How does a small helical protein grip a surface that is largely greasy but has charged and polar groups along its edges? That is the problem posed by this site on the transcriptional regulator BlaI from Planctomycetales. Nonpolar side chains must fit closely enough to exclude water, and any polar group buried with them needs a partner. Nothing here is measured in a lab: the structures are modelled, and each effect is judged from the predicted interface.

Target sequence: MARPSSSQPTEVELQILNVLWEDGPLSVRDVHETLLEKRETGYSTTLKMMQVMLEKGLLVRDESVRPQLYQPAQAREETQLQMLDGFAQRVFQGSAMRLVMRMVSSGRLSVEELEEIQRLSQDSEGGQK

Starting binder: SIEEFVKRRADKIIAQYKGPGREGKKKFLRLMLKEVLSEEELEGTLNYGSDEFLEQIIEIFREAMMEVLREELKELKKKLQ

The predicted pose of the binder on its target:
């Protein structure tokens, strides 16, 4: 159980968010019709997904109008920044860092790289100075 | 300089795992993000992220590699003392 869950949107959730960032606010029907251009899905499936997204805080709903209209809870840019921040935190705190360490240590060094490492180490030895 | 070396080395390591184009970015990120994301989150990121967004994620891994390399150079310097 080492892989922590994150709040990153799923594939279908991002597809719905992209529709709403481009064309929203929209009803479930309008989102569904847009999704049908690119994937096979049923109306009830789209409705359930958008209700889950509302519960997860990815969407907000305007209940003062009929049909109810949905829009993303955040702008695309804010969502992307939150996704990047989450990636950075998980990389630097967890098991992805161990994979990075293995990749660094398993890489072959050229003769030129070894010579540069030696030079940089000698240049840095003057830490007292 | 140390930073120039670290950048070049990180880019060389990434190039060993990353192919060209969008499919190369996705291949690299699938390898790296399987430890970070659920399968559903991973597929969403890879399929609906722009090329620029995917590149920003790759940059996070480059920064992580640079940090590991800086630490390795510090440790090598101590050993040479």
């Amino acid at each position: 159980m080492a892989r922590p869950s994150s709040s990153q949107p799923t594939e279908v959730e991002l597809q719905i968010l992209n529709v709403l960032w481009e064309d929203g606010p929209l009803s479930v029907r309008d989102v569904h019709e847009t999704l049908l251009e690119k994937r096979e899905t049923g109306y009830s499936t789209t409705l359930k997904m958008m209700q889950v997204m509302l519960e997860k805080g990815l969407l907000v709903r305007d209940e003062s109008v009929r049909p109810q209209l949905y829009q993303p809870a955040q702008a695309r840019e804010e969502t992307q920044l939150q996704m990047l921040d989450g990636f950075a935190q998980r990389v630097f705190q967890g098991s992805a860092m161990r994979l990075v360490m293995r990749m660094v240590s398993s890489g072959r060094l050229s003769v030129e790289e070894l010579e540069e490492i030696q030079r940089l180490s000698q240049d840095s030895e003057g830490g007292q100075k | 300089s140390i930073e120039e070396f670290v950048k070049r080395r990180a880019d060389k390591i990434i190039a060993q795992y990353k192919g060209p184009g969008r499919e190369g970015k996705k291949k690299f990120l699938r390898l790296m993000l399987k430890e970070v994301l659920s399968e559903e989150e991973l597929e969403g990121t890879l399929n609906y992220g722009s090329d620029e967004f995917l590149e920003q994620i790759i940059e996070i891994f480059r920064e992580a590699m640079m940090e590991v390399l800086r630490e390795e150079l510090k440790e090598l310097k101590k050993k040479l003392q």

The 81-residue binder has four helices. Helix 4 lies along a hydrophobic stretch of the target that includes L84, F87, V91 and V104, helices 2 and 3 reach toward target R90 and E11, and helix 1 meets target E113 and E116. Each mutant is compared with the parent sequence, meaning the best design so far. Mutations always refer to the binder.

## Mutant 1

L37N is a loop substitution, and here it comes with two in helix 4: L37->N/A64->N/E72->K lowers predicted affinity. N37 keeps target F87 but loses Q8, while N64 keeps target M97 but loses F92 and V100. K72 settles against target V104. Polar amides probably suit these greasy neighbours poorly.

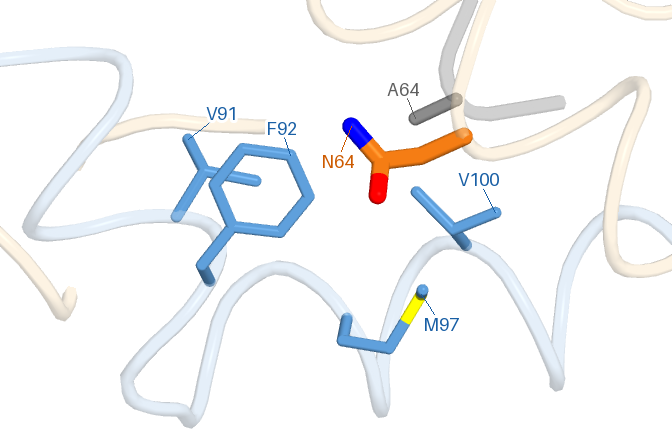
A64->N near target V91, F92, M97 and V100, with the old side chain gray, the new one orange and target residues blue. Each close-up shows one of several predicted models, with close polar atoms joined by dashes; the text goes by what most predictions agree on, which may be fewer bonds.

## Mutant 2

With E35->S/T45->L, predicted affinity is lower. Position 35 in helix 2 only grazes target S95 either way, and L45 in helix 3 rests on target F87 as threonine does. The contacts do not explain the drop.

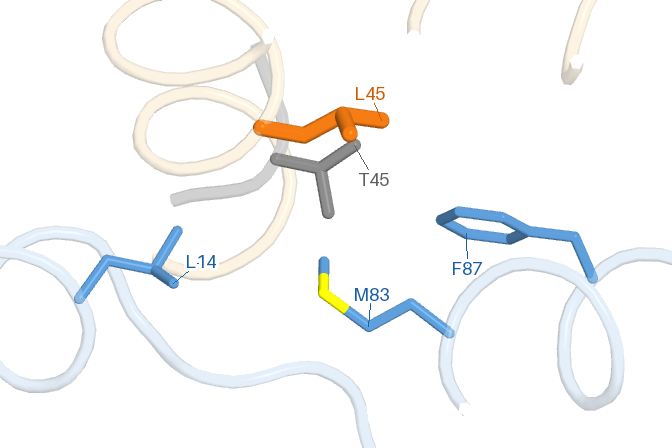
T45->L beside target L14, M83 and F87.

## Mutant 3

E72->R/K77->Q leaves predicted affinity about the same. Position 72 stays at the fringe of target V104 and S105. Q77 gives up the lysine's hydrogen bond to the backbone of target S124, and binder L76 slips off target I117. These contacts near the end of helix 4 seem dispensable.

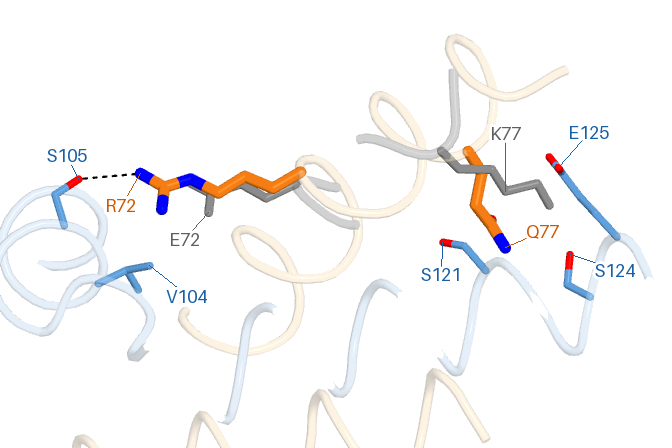
K77->Q and E72->R with target V104, S105, S121, S124 and E125.

## Mutant 4

For S1->N/Q81->E, predicted affinity is essentially unchanged. Both residues at position 1 just brush target L120. E81 brings a negative charge near target E125, but a chain end can probably move away from such repulsion.

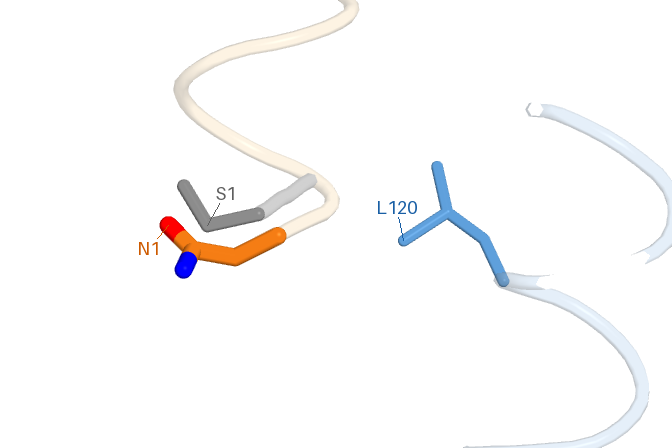
S1->N near target L120.

## Mutant 5

E40->D/M65->F gives higher predicted affinity and becomes the parent sequence. D40 in helix 3 keeps the contact with target T10 and the backbone hydrogen bond to target E11. F65 in helix 4 covers target V100, M103 and V104, as methionine does, while binder V68 gains target V100 and binder I13 loses target M103. A rigid ring may fill this patch better, although the two mutations share the credit.

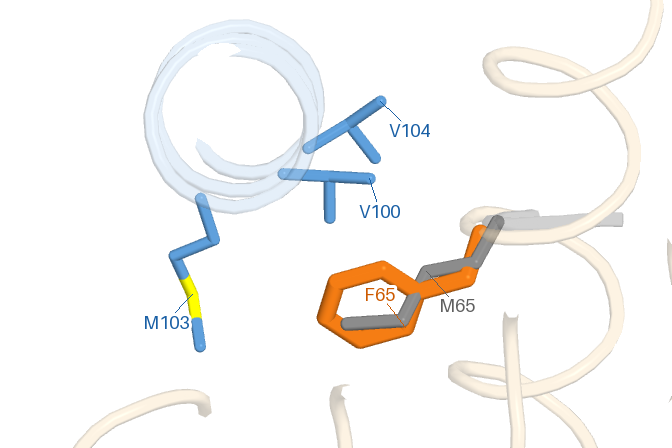
M65->F against target V100, M103 and V104.

## Mutant 6

Predicted affinity is lower for F65->R/K77->S. R65 hydrogen-bonds to the backbone of target V100 and M103, but both it and binder L69 lose target V104. S77 largely lets go of target S121. The new bonds probably cannot repay the cost of placing a charge in a nonpolar patch.

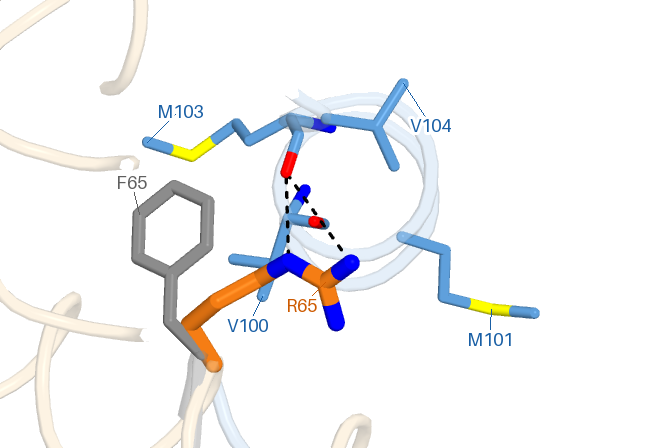
F65->R among target V100, M101, M103 and V104.

## Mutant 7

D40->E/E63->Q results in lower predicted affinity. Back as glutamate, position 40 makes only marginal contact with target T10 and E11 and loses its backbone hydrogen bond. Position 63 skims target F92 either way. This suggests a preference for aspartate, though the starting design makes that same bond with glutamate.

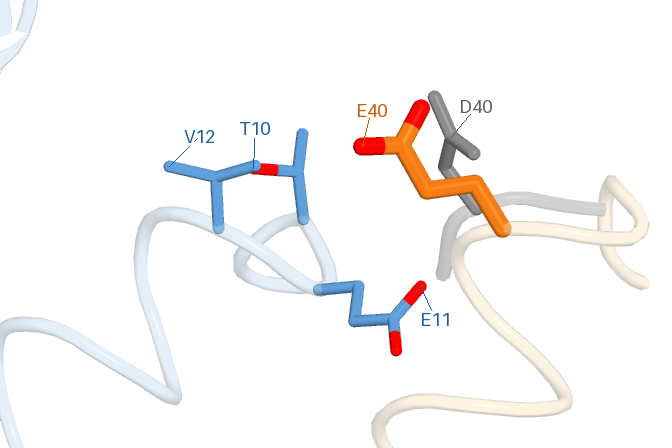
D40->E beside target T10, E11 and V12.

## Mutant 8

After E67->Q/L80->G, predicted affinity hardly moves. In helix 4, Q67 leans onto target F92, while G80 drops a faint contact with target I117. Binder D40 gains a hydrogen bond to the backbone of target E11, and binder Y48 loses one to target Q15. The changes may be minor, or may cancel.

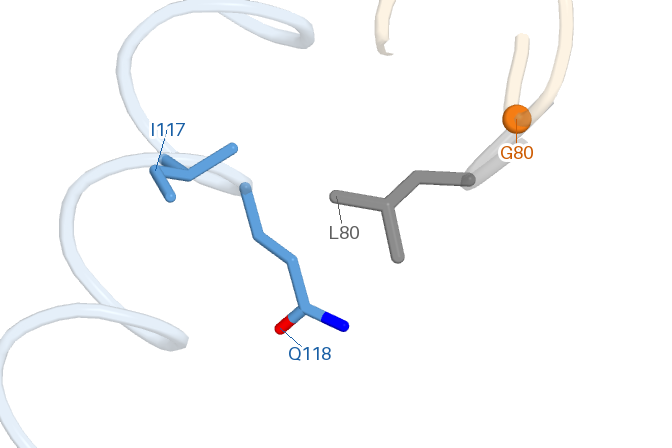
L80->G near target I117 and Q118.

## Mutant 9

M32->Y/L73->F makes predicted affinity much lower. Y32 in helix 2 still meets target L99 and M103, and F73 in helix 4 adds target L120 to I117. However, binder F65 loses target M103. The bulkier tyrosine may crowd it out, but either ring could be responsible.

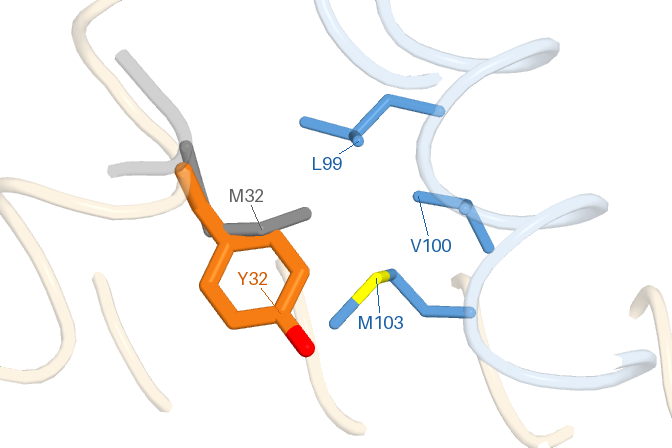
M32->Y against target L99, V100 and M103.

## Mutant 10

With I57->N/F65->Y, predicted affinity is far lower, and the model finds no reliable binding arrangement. In the parent sequence, I57 lies on target F87 and F65 on target V100, M103 and V104. Both mutations add polar groups to the nonpolar face of helix 4, a likely reason for the loss.

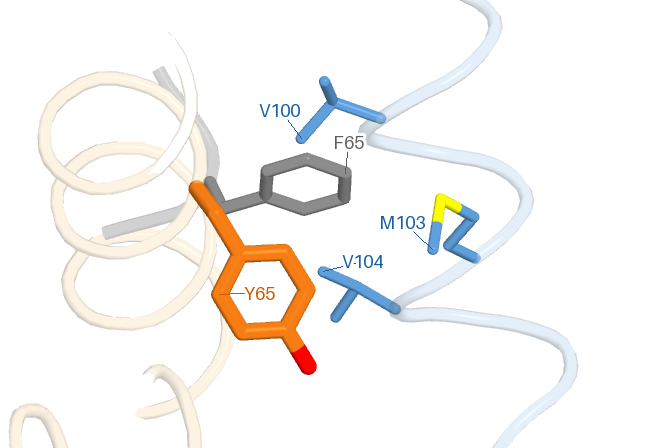
F65->Y with target V100, M103 and V104.

## Mutant 11

R8->E/E41->R has little effect on predicted affinity. E8 in helix 1 loses the salt bridge to target E116. R41 in helix 3 loses the one to target R90 and approaches the like-charged target K56, but touches target T10 and hydrogen-bonds to the backbone of target Q8. These salt bridges appear replaceable, perhaps because water competes for the charges.

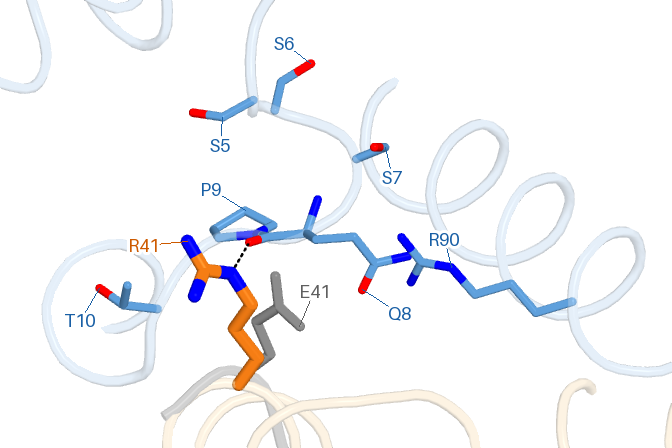
E41->R near target Q8, P9, T10 and R90.

## Mutant 12

Predicted affinity is much lower with K12->I/F53->S, and the binder can no longer be placed with confidence. K12 in helix 1 normally pairs with target E113, while F53 in helix 4 spans target Q80, M83, L84 and F87. Serine cannot cover that surface, making it the likelier cause, though it is not tested alone.

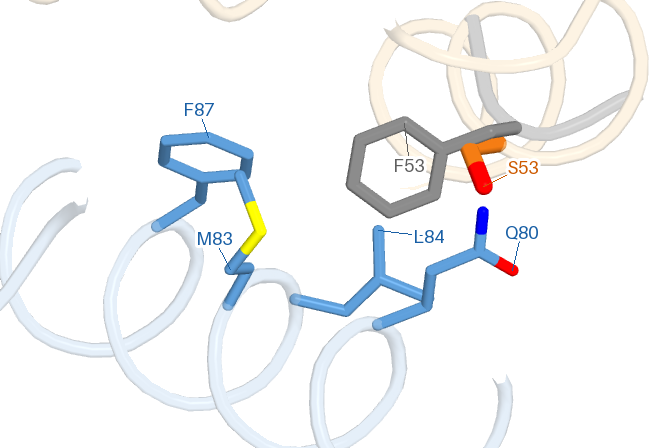
F53->S, laid onto the parent sequence's pose, with target Q80, M83, L84 and F87.

## Mutant 13

For L37->W/A64->F, predicted affinity is far lower. W37 adds target R90, and F64 reaches beyond target F92 to V91, M97 and V100. Yet binder T45 and F53 lose target F87, and binder D40 loses its backbone bond to target E11. The large rings seem to gain contacts by displacing their neighbours.

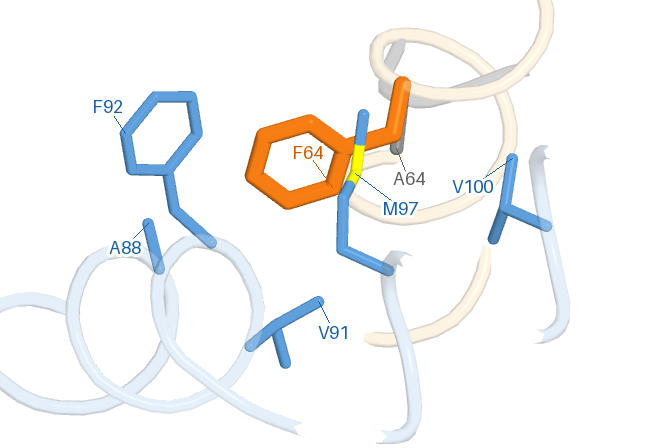
A64->F among target A88, V91, F92, M97 and V100.

## Mutant 14

E43->S/Q56->S keeps predicted affinity roughly level. Position 43 in helix 3 stays barely within reach of target E11, and S56 in helix 4 still touches target L84. Neither seems to need its longer side chain.

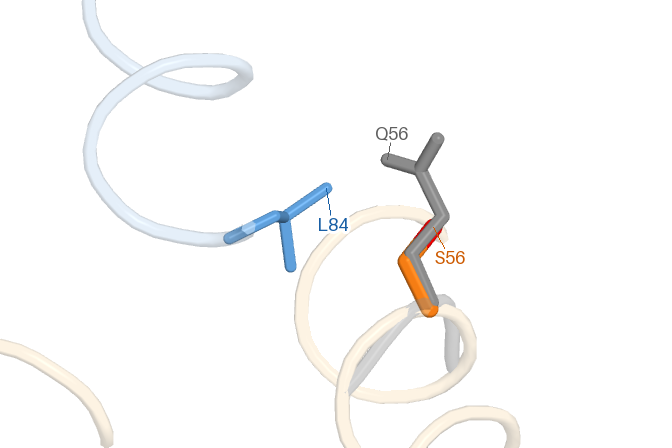
Q56->S beside target L84.

## Mutant 15

With V36->I/L76->I, predicted affinity is higher, and both mutations enter the parent sequence. I36 in helix 2 keeps its packing and backbone hydrogen bond with target R90 and now reaches target F87. I76, like leucine, sits on target I117. Binder E35 also gains target L99, and binder D40 adds a bond to the backbone of target E11. The extra carbon at 36 plausibly fills a small gap, but its effect is not isolated.

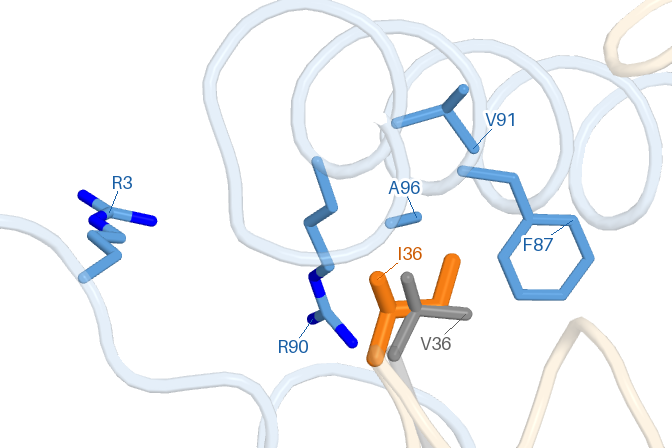
V36->I with target F87, R90, V91 and A96.

## Mutant 16

I2->L/T45->V/M66->L raises predicted affinity, and all three are carried forward. L2 in helix 1 adds target I117 to L120, binder I36 gains target V91, and position 66 has no lasting target contact either way. V45 still lies on target F87, with a methyl replacing threonine's hydroxyl. Given the decline with leucine in mutant 2, a compact, branched shape may suit this spot.

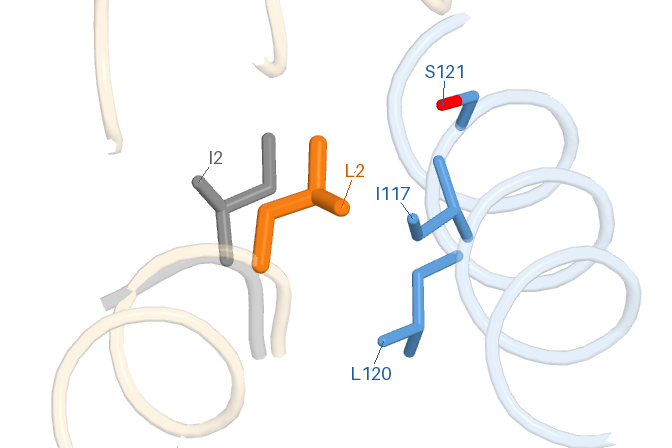
I2->L beside target I117, L120 and S121.

## Mutant 17

Predicted affinity is much lower after L37->F/Q56->E. F37 adds target R90 to Q8 and F87, while binder E35 loses target A96 and binder D40 loses a bond to the backbone of target E11. E56 puts a charge against target L84. That charge may be costly, and the ring at 37 may be too bulky, echoing tryptophan in mutant 13.

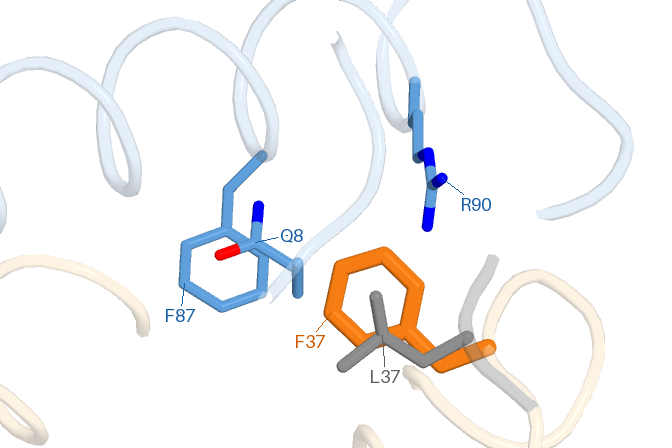
L37->F among target Q8, F87 and R90.

## Mutant 18

F61->L/V68->F/L69->M yields far lower predicted affinity, with no dependable model of the complex. In the parent sequence, F61 covers target V91, V68 meets target V100, M101 and V104, and L69 also meets V104. All three replacements are hydrophobic, so shape is the probable trouble on this face of helix 4.

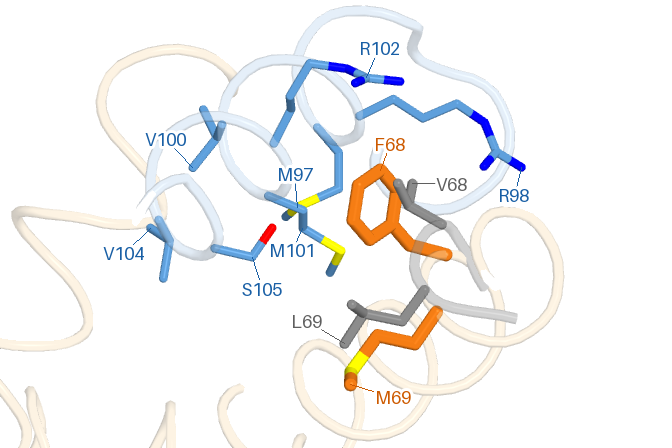
V68->F and L69->M near target M97, V100, M101 and V104.

## Mutant 19

With S1->K/I13->F/E72->D, predicted affinity is lower. Positions 1 and 72 remain peripheral. F13 in helix 1 extends from target V104 to M103 and G107, but binder L2 loses target I117, I36 loses target V91, and D40 loses a bond to target E11. The ring may shift the binder off its fit.

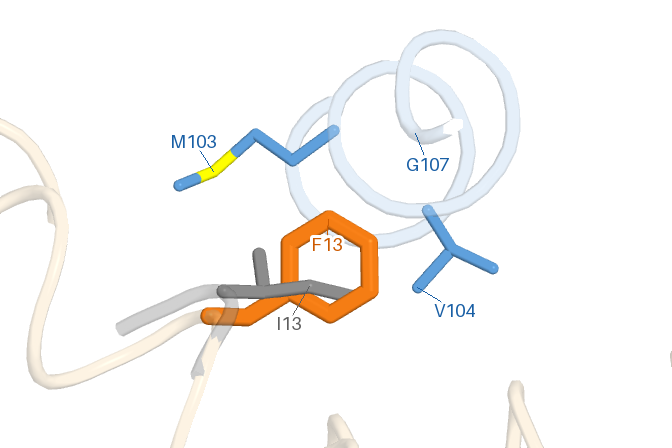
I13->F against target M103, V104 and G107.

## What this target wants

The best design is mutant 16, which carries I2->L/V36->I/E40->D/T45->V/M65->F/M66->L/L76->I. Its interface is confidently modelled, and its predicted affinity is far higher than that of the starting binder.

Final binder: SLEEFVKRRADKIIAQYKGPGREGKKKFLRLMLKEILSEDELEGVLNYGSDEFLEQIIEIFREAFLEVLREELKEIKKKLQ

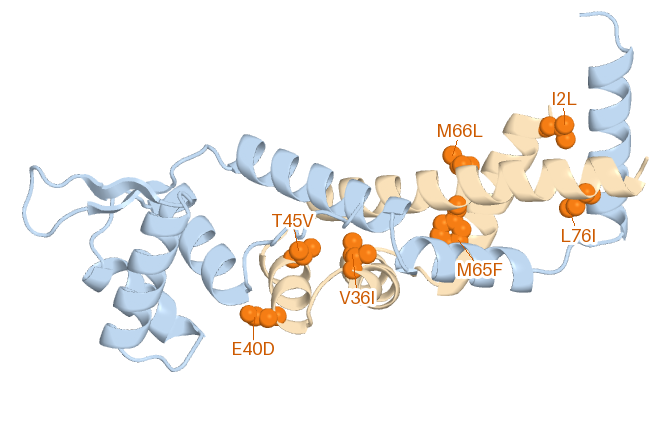
The final complex, with the target pale blue, the binder pale orange and side chains that differ from the start as orange spheres.

The predictions favor a closely fitted nonpolar surface, although mutations tested in groups leave each position's share uncertain. Around target L84, F87 and V91, they favor aromatic binder residues at 53 and 61, medium aliphatic ones at 36, 37, 57 and 60, and valine at 45. Small A64 suits target F92. Over target L99 to V104, they favor phenylalanine at 65, flanked by I13, M32, V68 and L69. Binder L2, L73 and I76 cover target I117.

At the polar edge, aspartate at binder position 40 is favored beside target T10 and E11, while the salt bridges from 8 and 41 and the chain ends look negotiable. The predictions argue against polar or charged groups on the hydrophobic face of helix 4, and against new rings at 13, 32, 37, 64, 68 or 73, where extra bulk accompanies a poorer predicted fit.